# Tuning a minibinder against a nuclear transport factor 2 family protein

A tryptophan on the target's C-terminal helix offers its broad ring to a cluster of nonpolar binder side chains. The target is a nuclear transport factor 2 family protein, and the rest of the site mixes hydrophobic patches with acidic residues and an arginine. The binder is a helical minibinder of 82 residues.

Target sequence: MTDDVSEIVDDLHERAAALSEDDAALGELFTPNFMRRHTEAATFRGFLDDSEWEVATRSDFAAIDEAAFDEYVAARTSFADWEAMLGQASEEWMARQLVE

Starting binder: SIPKKEIRLLIAEVMMPIPEELVKLLAEGNVDKVADFLIEKAVENFGVDPKDLPKELIKEIAKELIKMYRKIQKEKEKEKNQ

Computed backbone of the complex, before any changes:
């Protein structure tokens, strides 16, 4: 029997943290300054809460249709899609790590 | 298979906090070494079977990270010359 993708993703992330603004990694990536500059939301959790999806876990995030999520990002941010949003947040984070 | 948007988030989390070894590999600019490091960290941190990871996508992410590193270093040189 083969485990499905949702079960694997849930196992990966349930021990760590839910998708939330209190997650230290997500908070360092999607800072309040980043969210204010690029979105109408104050936090990444708020960005998700404003959407049509109920996202409590990483499995919930993974289950969102990729094209639909990309359209949401394009509609609610200055980015064309999730890849662009995450890429910019990652670049800004990396720049903060490598300064001085 | 794990969706692309989730893979990208997973890899971003693997880099946090940024490992010194990753910084060295980014500076060397070897896509395969960076990709191998990211795969190893995903396995270690999340217990993922390496066979379940999309290796071609992770190589593309590695290329993107190397470009990010080079861009950041180039901007630092530009600021020093101002």
């Amino acid at each position: 029997m083969t485990d499905d993708v949702s079960e694997i993703v849930d196992d990966l992330h349930e021990r760590a943290a839910a998708l939330s603004e209190d997650d230290a990694a997500l908070g360092e990536l999607f800072t309040p300054n980043f969210m204010r500059r690029h979105t109408e939301a104050a936090t990444f959790r708020g960005f998700l809460d404003d959407s049509e999806w109920e996202v409590a876990t990483r499995s919930d995030f993974a289950a969102i249709d990729e094209a639909a999520f990309d359209e949401y990002v394009a509609a609610r941010t200055s980015f064309a899609d999730w890849e662009a949003m995450l890429g910019q947040a990652s670049e800004e984070w990396m720049a903060r790590q490598l300064v001085e | 298979s794990i969706p692309k948007k989730e893979i990208r988030l997973l890899i971003a989390e693997v880099m946090m906090p940024i490992p010194e070894e990753l910084v060295k590999l980014l500076a060397e600019g070897n896509v395969d070494k960076v990709a191998d490091f990211l795969i190893e960290k995903a396995v270690e941190n999340f217990g993922v079977d390496p066979k379940d990871l999309p290796k071609e996508l992770i190589k593309e992410i590695a290329k993107e990270l190397i470009k990010m590193y080079r861009k950041i270093q180039k901007e630092k040189e530009k600021e020093k010359n101002q």

Every structure here, and every gain, loss or tie, is computed rather than measured. Each variant is built on and compared with the reference, meaning the best design so far. Mutations carry forward only when their variant becomes the reference.

1. Binder Met15 and Ile18 both go to Phe. Met15, in the first helix, rests on target Trp93, while Ile18, in the following loop, touches target Trp93 and Gln97. The pair is expected to lower affinity sharply. No reliable binding arrangement emerges. The added rings may crowd Trp93, but neither can be blamed alone.

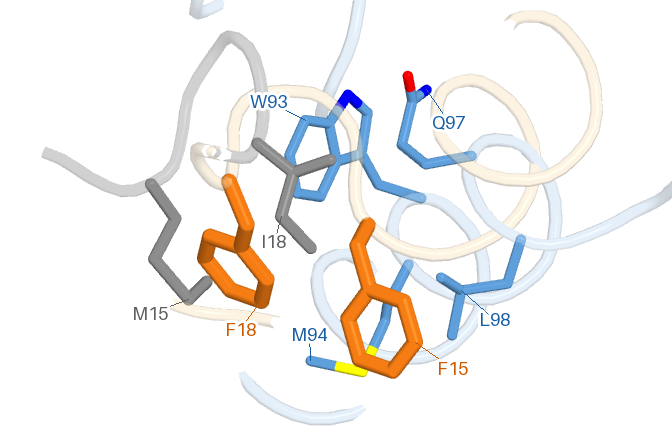
Met15 to Phe and Ile18 to Phe are laid onto the reference pose near target Trp93 and Gln97, with old side chains gray, new ones orange and target residues blue. Here and below, any dashes link polar atoms that lie close in one sampled model; some don't hold up in repeat predictions, and the text doesn't count them.

2. Binder Lys71, in the fourth helix, goes to Val. The lysine lies against target Glu91 and forms a salt bridge with it. Due to this mutation, the predicted interaction is undermined. Valine hardly reaches Glu91, and binder Ile18 loses contact with target Trp93. The missing charge pair is the likely cost.

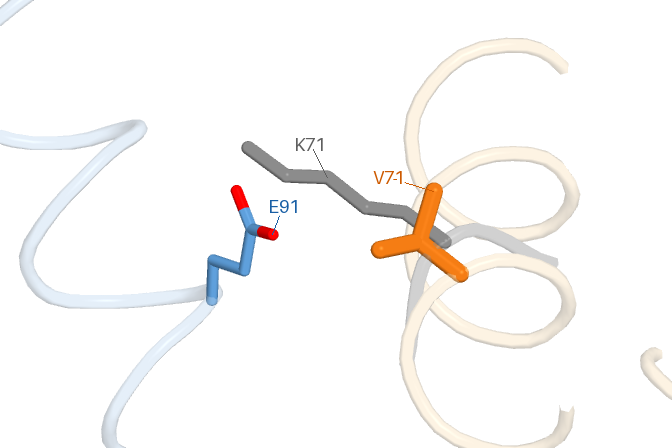
Lys71 to Val is shown beside target Glu91.

3. Binder Glu13, in the first helix, goes to Ile. The glutamate pairs with target Arg58 but also sits near the like-charged target Asp23. The variant shows reduced binding in the model. Isoleucine touches target Asp22 and Ala25, while Arg58 loses its bridges to both this position and binder Glu6. Those attractions probably outweigh the repulsion from Asp23.

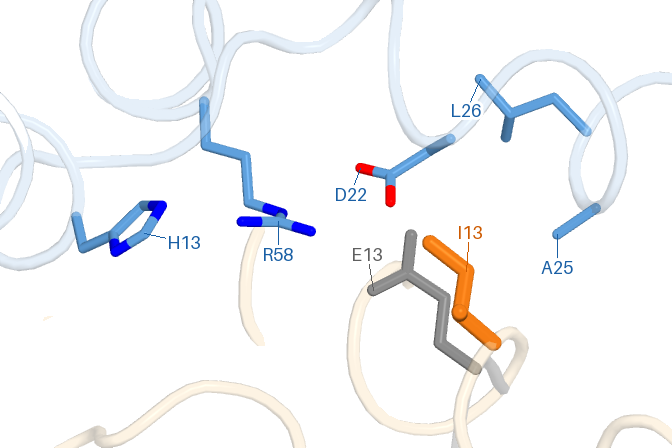
Glu13 to Ile is shown with target Asp22, Ala25 and Arg58.

4. Binder Leu9, which leans from the first helix onto target Arg58 and Phe61, goes to Ala. With alanine present, predicted binding appears greatly diminished. The model cannot place the binder with confidence. A lone methyl group plausibly leaves a hydrophobic hollow unfilled.

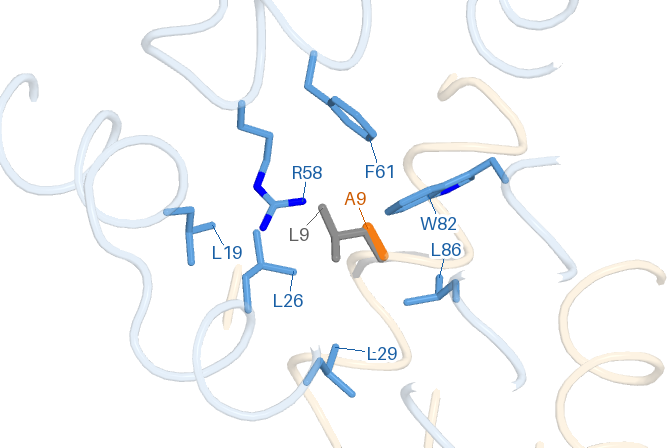
Leu9 to Ala is shown among target Leu26, Arg58, Phe61 and Trp82.

5. Binder Ile18, the loop residue against target Trp93 and Gln97, goes to Val. This mutation is expected to lower affinity substantially. Valine keeps both partners, and the backbone of binder Asn45 gains a hydrogen bond to target Arg15, so the contacts do not explain the drop.

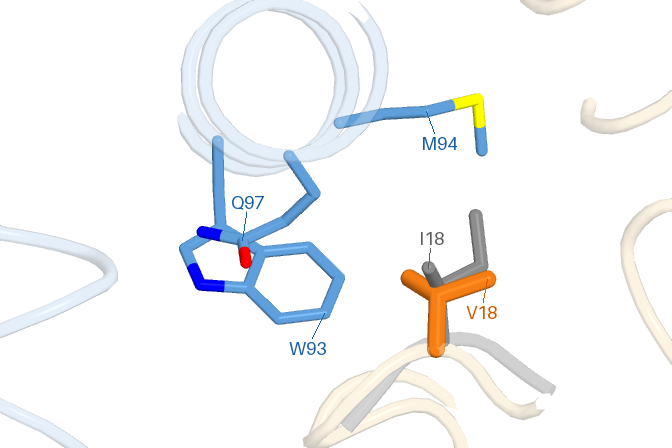
Ile18 to Val is shown with target Trp93, Met94 and Gln97.

6. Binder Met16, in the first helix, goes to Ile. The methionine sits among target Ala25, Glu28, Leu29 and Trp93. Due to this mutation, the modelled interaction is reinforced, and the variant becomes the reference. Isoleucine keeps the same neighbors. Binder Ala12 now meets target Leu86 and binder Glu13 meets target Ala25, though some packing elsewhere lapses. A compact, less flexible side chain may seat the helix better.

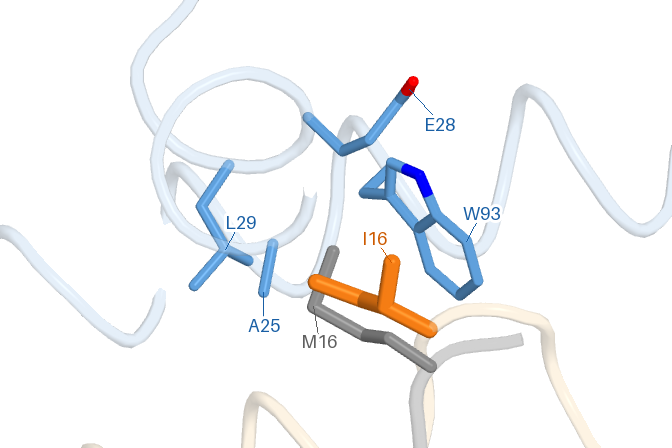
Met16 to Ile is shown among target Ala25, Glu28, Leu29 and Trp93.

7. In the binder's fourth helix, Met68 goes to Glu and Lys76 to Leu. Met68 covers target Ser90, Glu91 and Met94, and Lys76 hydrogen-bonds to the backbone of target Leu98. The variant shows much weaker predicted binding. Glu68 brings a negative charge up to Glu91, while Leu76 trades the hydrogen bond for packing against target Leu98 and Val99. Repulsion is a plausible cause, but either mutation could contribute.

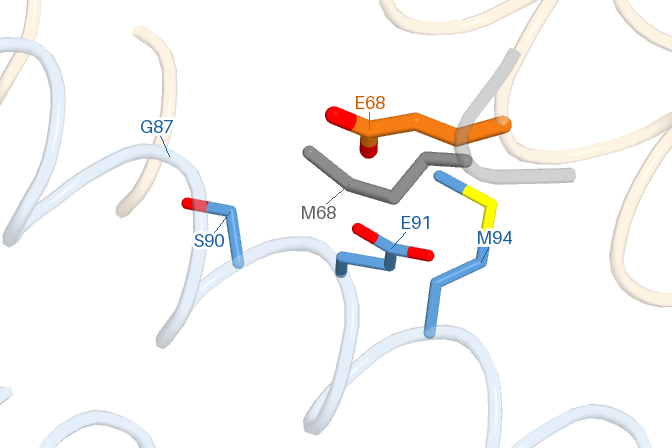
Met68 to Glu is shown with target Ser90, Glu91 and Met94.

8. Binder Glu13 goes to Trp. The glutamate now touches target Ala25 and still bridges to Arg58 near Asp23. With tryptophan present, computed binding appears greatly diminished. The ring spreads over target Asp22, Ala25, Leu26 and Arg58. As with isoleucine, extra packing seems a poor substitute for the salt bridge.

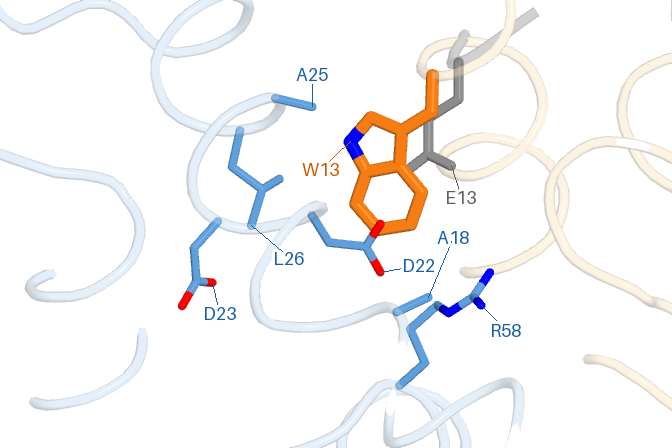
Glu13 to Trp is shown with target Asp22, Ala25, Leu26 and Arg58.

9. Binder Glu6 goes to Asp and binder Leu26 to Gln. Glu6, in the first helix, pairs with target Arg58, and Leu26, in the second, grazes target Met94. Together the mutations are expected to lower affinity steeply. Asp6 touches target Phe61 and Ala62 without forming the bridge, Gln26 settles against Met94, and binder Ile18 leaves target Gln97. The shorter acid may fall short of Arg58, although its effect is not isolated.

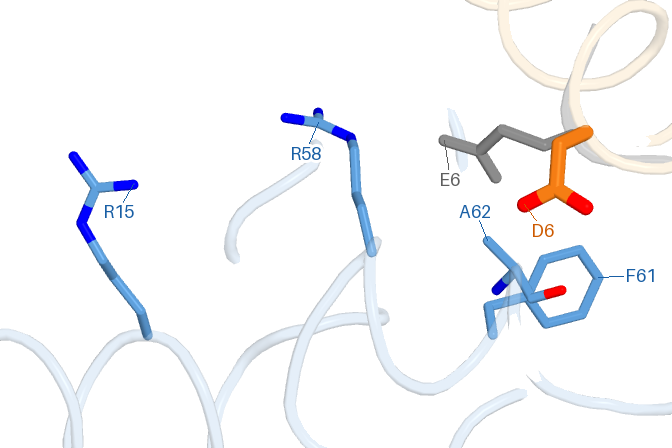
Glu6 to Asp is shown with target Arg58, Phe61 and Ala62.

10. Binder Ile72, which meets target Met94 and Ala95 from the fourth helix, goes to Val. The predicted interaction is essentially undisturbed, and the reference stays. Valine holds both contacts, suggesting that isoleucine's extra carbon matters little here.

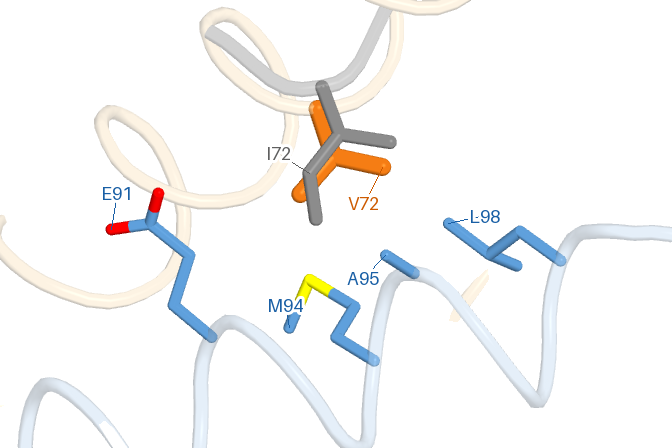
Ile72 to Val is shown with target Met94, Ala95 and Leu98.

11. Binder Leu26, in glancing contact with target Met94, goes to Val. The variant shows about the same binding in the model and is not kept. Valine has no lasting target contact, while binder Leu65 moves against Met94. This position seems peripheral.

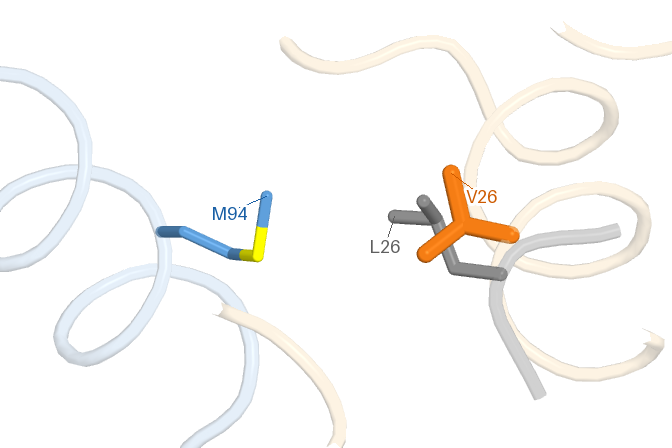
Binder Leu26 to Val is shown near target Met94.

12. Binder Pro19, at the start of the second helix and without a regular target partner, goes to Phe. With phenylalanine present, predicted binding appears enhanced, making this the reference. The ring lies against target Trp93, Met94, Gln97 and Leu98, while binder Ile18 gives up Gln97 and binder Val23 gives up Leu98. One broad side chain probably covers this largely nonpolar patch more effectively.

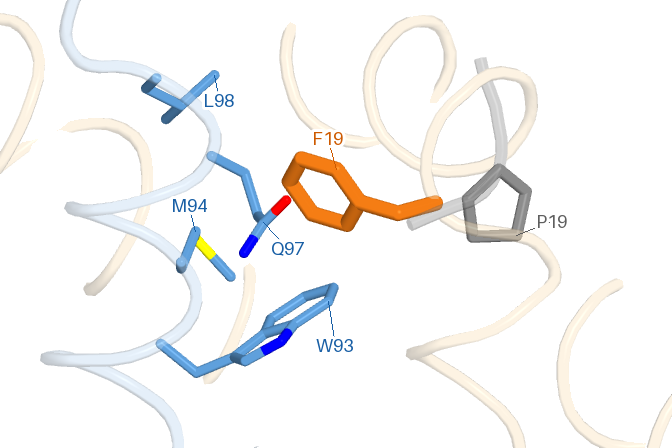
Pro19 to Phe is shown with target Trp93, Met94, Gln97 and Leu98.

13. Binder Ile16, surrounded by target Ala25, Glu28, Leu29 and Trp93, goes to Phe. The mutation is expected to lower affinity. Phenylalanine has the same partners, and binder Leu9 regains target Arg58, so the contacts offer no clear cause. The space may suit a compact side chain better than a ring.

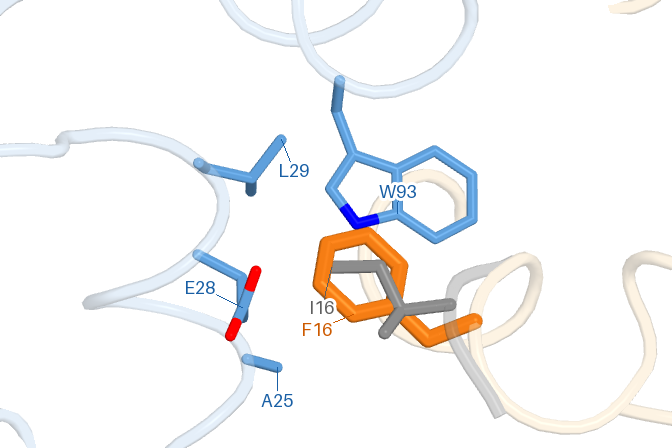
Ile16 to Phe is shown among target Ala25, Glu28, Leu29 and Trp93.

14. Binder Ser1 goes to Ile and Leu9 to Phe. The terminal serine has no stable target contact, while Leu9 now nestles among target Leu26, Phe61 and Trp82. Due to the pair, the computed interaction is undermined. Ile1 stays free, and Phe9 adds target Leu19, Phe30 and Phe44 to the leucine's partners. The ring may overfill the pocket, though an effect of Ile1 cannot be excluded.

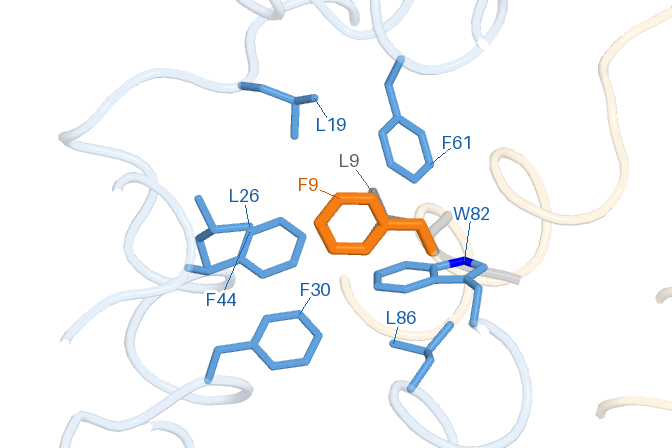
Leu9 to Phe is shown among target Leu26, Phe30, Phe44, Phe61 and Trp82.

15. Binder Pro3 goes to Ser and Asn45 to His. Pro3, just before the first helix, touches target Ala62 and Glu66, and Asn45, in the third helix, has no consistent partner. The variant shows improved predicted binding and becomes the reference. Ser3 keeps Ala62 and hydrogen-bonds to Glu66, which also gains a salt bridge from binder Lys5. His45 stays off the target. The new polar bonds are a likely reason, but neither mutation is tested alone.

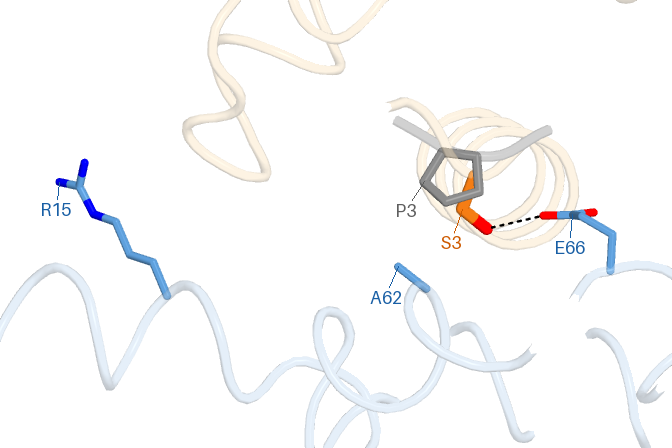
Pro3 to Ser is shown with target Arg15, Ala62 and Glu66.

16. Binder Leu65, which just brushes target Met94 from the fourth helix, goes to Val. With valine present, modelled binding appears unaffected, and the reference stands. Valine is similarly marginal. Met94 exchanges binder Leu26 for binder Tyr69, among other small shifts that may cancel out.

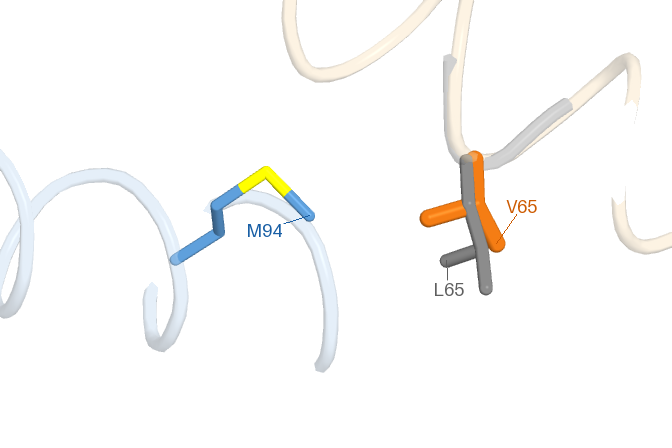
Leu65 to Val is shown near target Met94.

17. Binder Lys4, whose backbone hydrogen-bonds to target Glu66 at the start of the first helix, goes to Arg. This is expected to leave affinity about intact, and the lysine is retained. Arginine makes the same bond, which presumably depends little on the side chain.

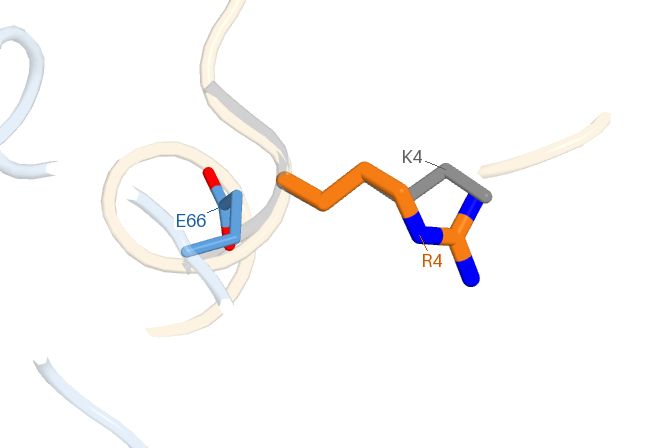
Lys4 to Arg is shown beside target Glu66.

18. Binder Leu9, set against target Leu26, Phe61 and Trp82, goes to Ile. Due to this mutation, the predicted interaction is severely undermined. Isoleucine misses Phe61, and target Glu66 loses its hydrogen bond with binder Ser3 and its salt bridge with binder Lys5. The two side chains are the same size, so shape probably matters: branching nearer the backbone may shift the helix.

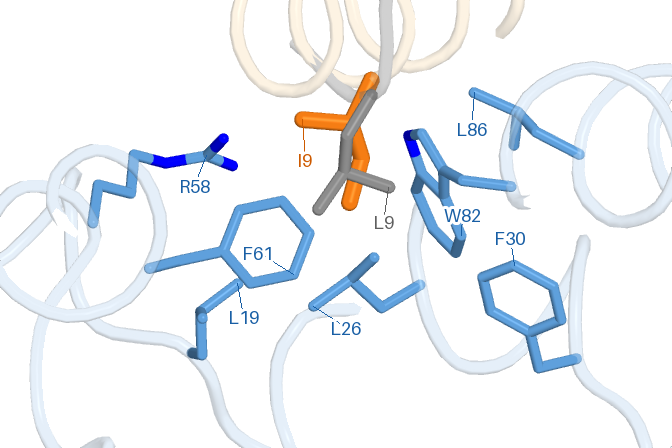
Leu9 to Ile is shown among target Leu26, Phe61 and Trp82.

19. Binder Ile16 goes to Tyr and Met68 to Asn. Ile16 contacts target Ala25, Glu28, Leu29 and Trp93, and Met68 contacts target Ser90, Glu91 and Met94. The variant shows far poorer computed binding. The model finds no trustworthy placement. Bulk at position 16 and polarity at 68 both echo earlier losses, but their shares cannot be separated.

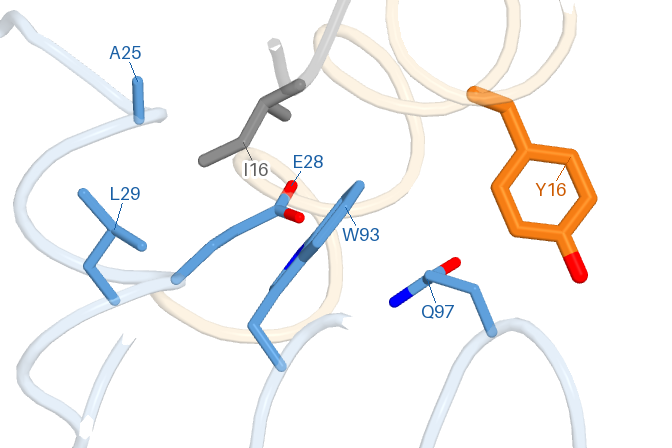
Ile16 to Tyr is laid onto the reference pose beside target Ala25, Glu28, Leu29 and Trp93.

The best design overall is variant 15, which carries Pro3 to Ser, Met16 to Ile, Pro19 to Phe and Asn45 to His. It is predicted to bind far better than the starting binder, and its interface is modelled with confidence.

Final binder: SISKKEIRLLIAEVMIPIFEELVKLLAEGNVDKVADFLIEKAVEHFGVDPKDLPKELIKEIAKELIKMYRKIQKEKEKEKNQ

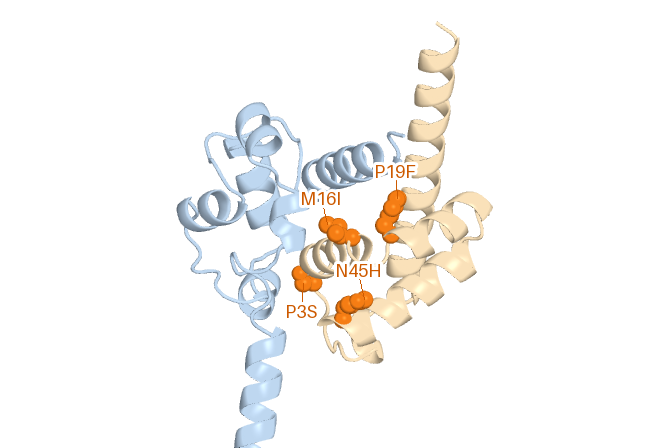
The final complex is shown with the target pale blue, the binder pale orange and the side chains that differ from the start as orange spheres.

So what does this target want? Along the binder's first helix, the predictions favor nonpolar side chains of particular shapes. Position 9 does best with leucine against target Leu26, Phe61 and Trp82, and position 16 with isoleucine between target Ala25, Leu29 and Trp93. Beyond that helix, they favor isoleucine at 18, for reasons the contacts leave unclear, and phenylalanine at 19 to cover target Trp93, Met94, Gln97 and Leu98. Binder Met68 and Ile72 extend that cover, with valine also tolerated at 72.

Around this core, the predictions favor matched charges: binder Glu6 and Glu13 for target Arg58, and binder Lys71 for target Glu91. The best design also engages target Glu66 through Ser3 and Lys5, and target Glu83 through Arg8, though Lys5 and Arg8 are never varied. Binder positions 4, 26 and 65 accept conservative swaps.

The predictions argue against shrinking or reshaping Leu9, placing a ring at 16, and trading salt bridges for hydrophobic contact. Paired mutations add less certain warnings against rings at 15 and 18, a shorter acid at 6 and a polar residue at 68. On this surface, shape and charge appear to count for more than how many residues a side chain touches.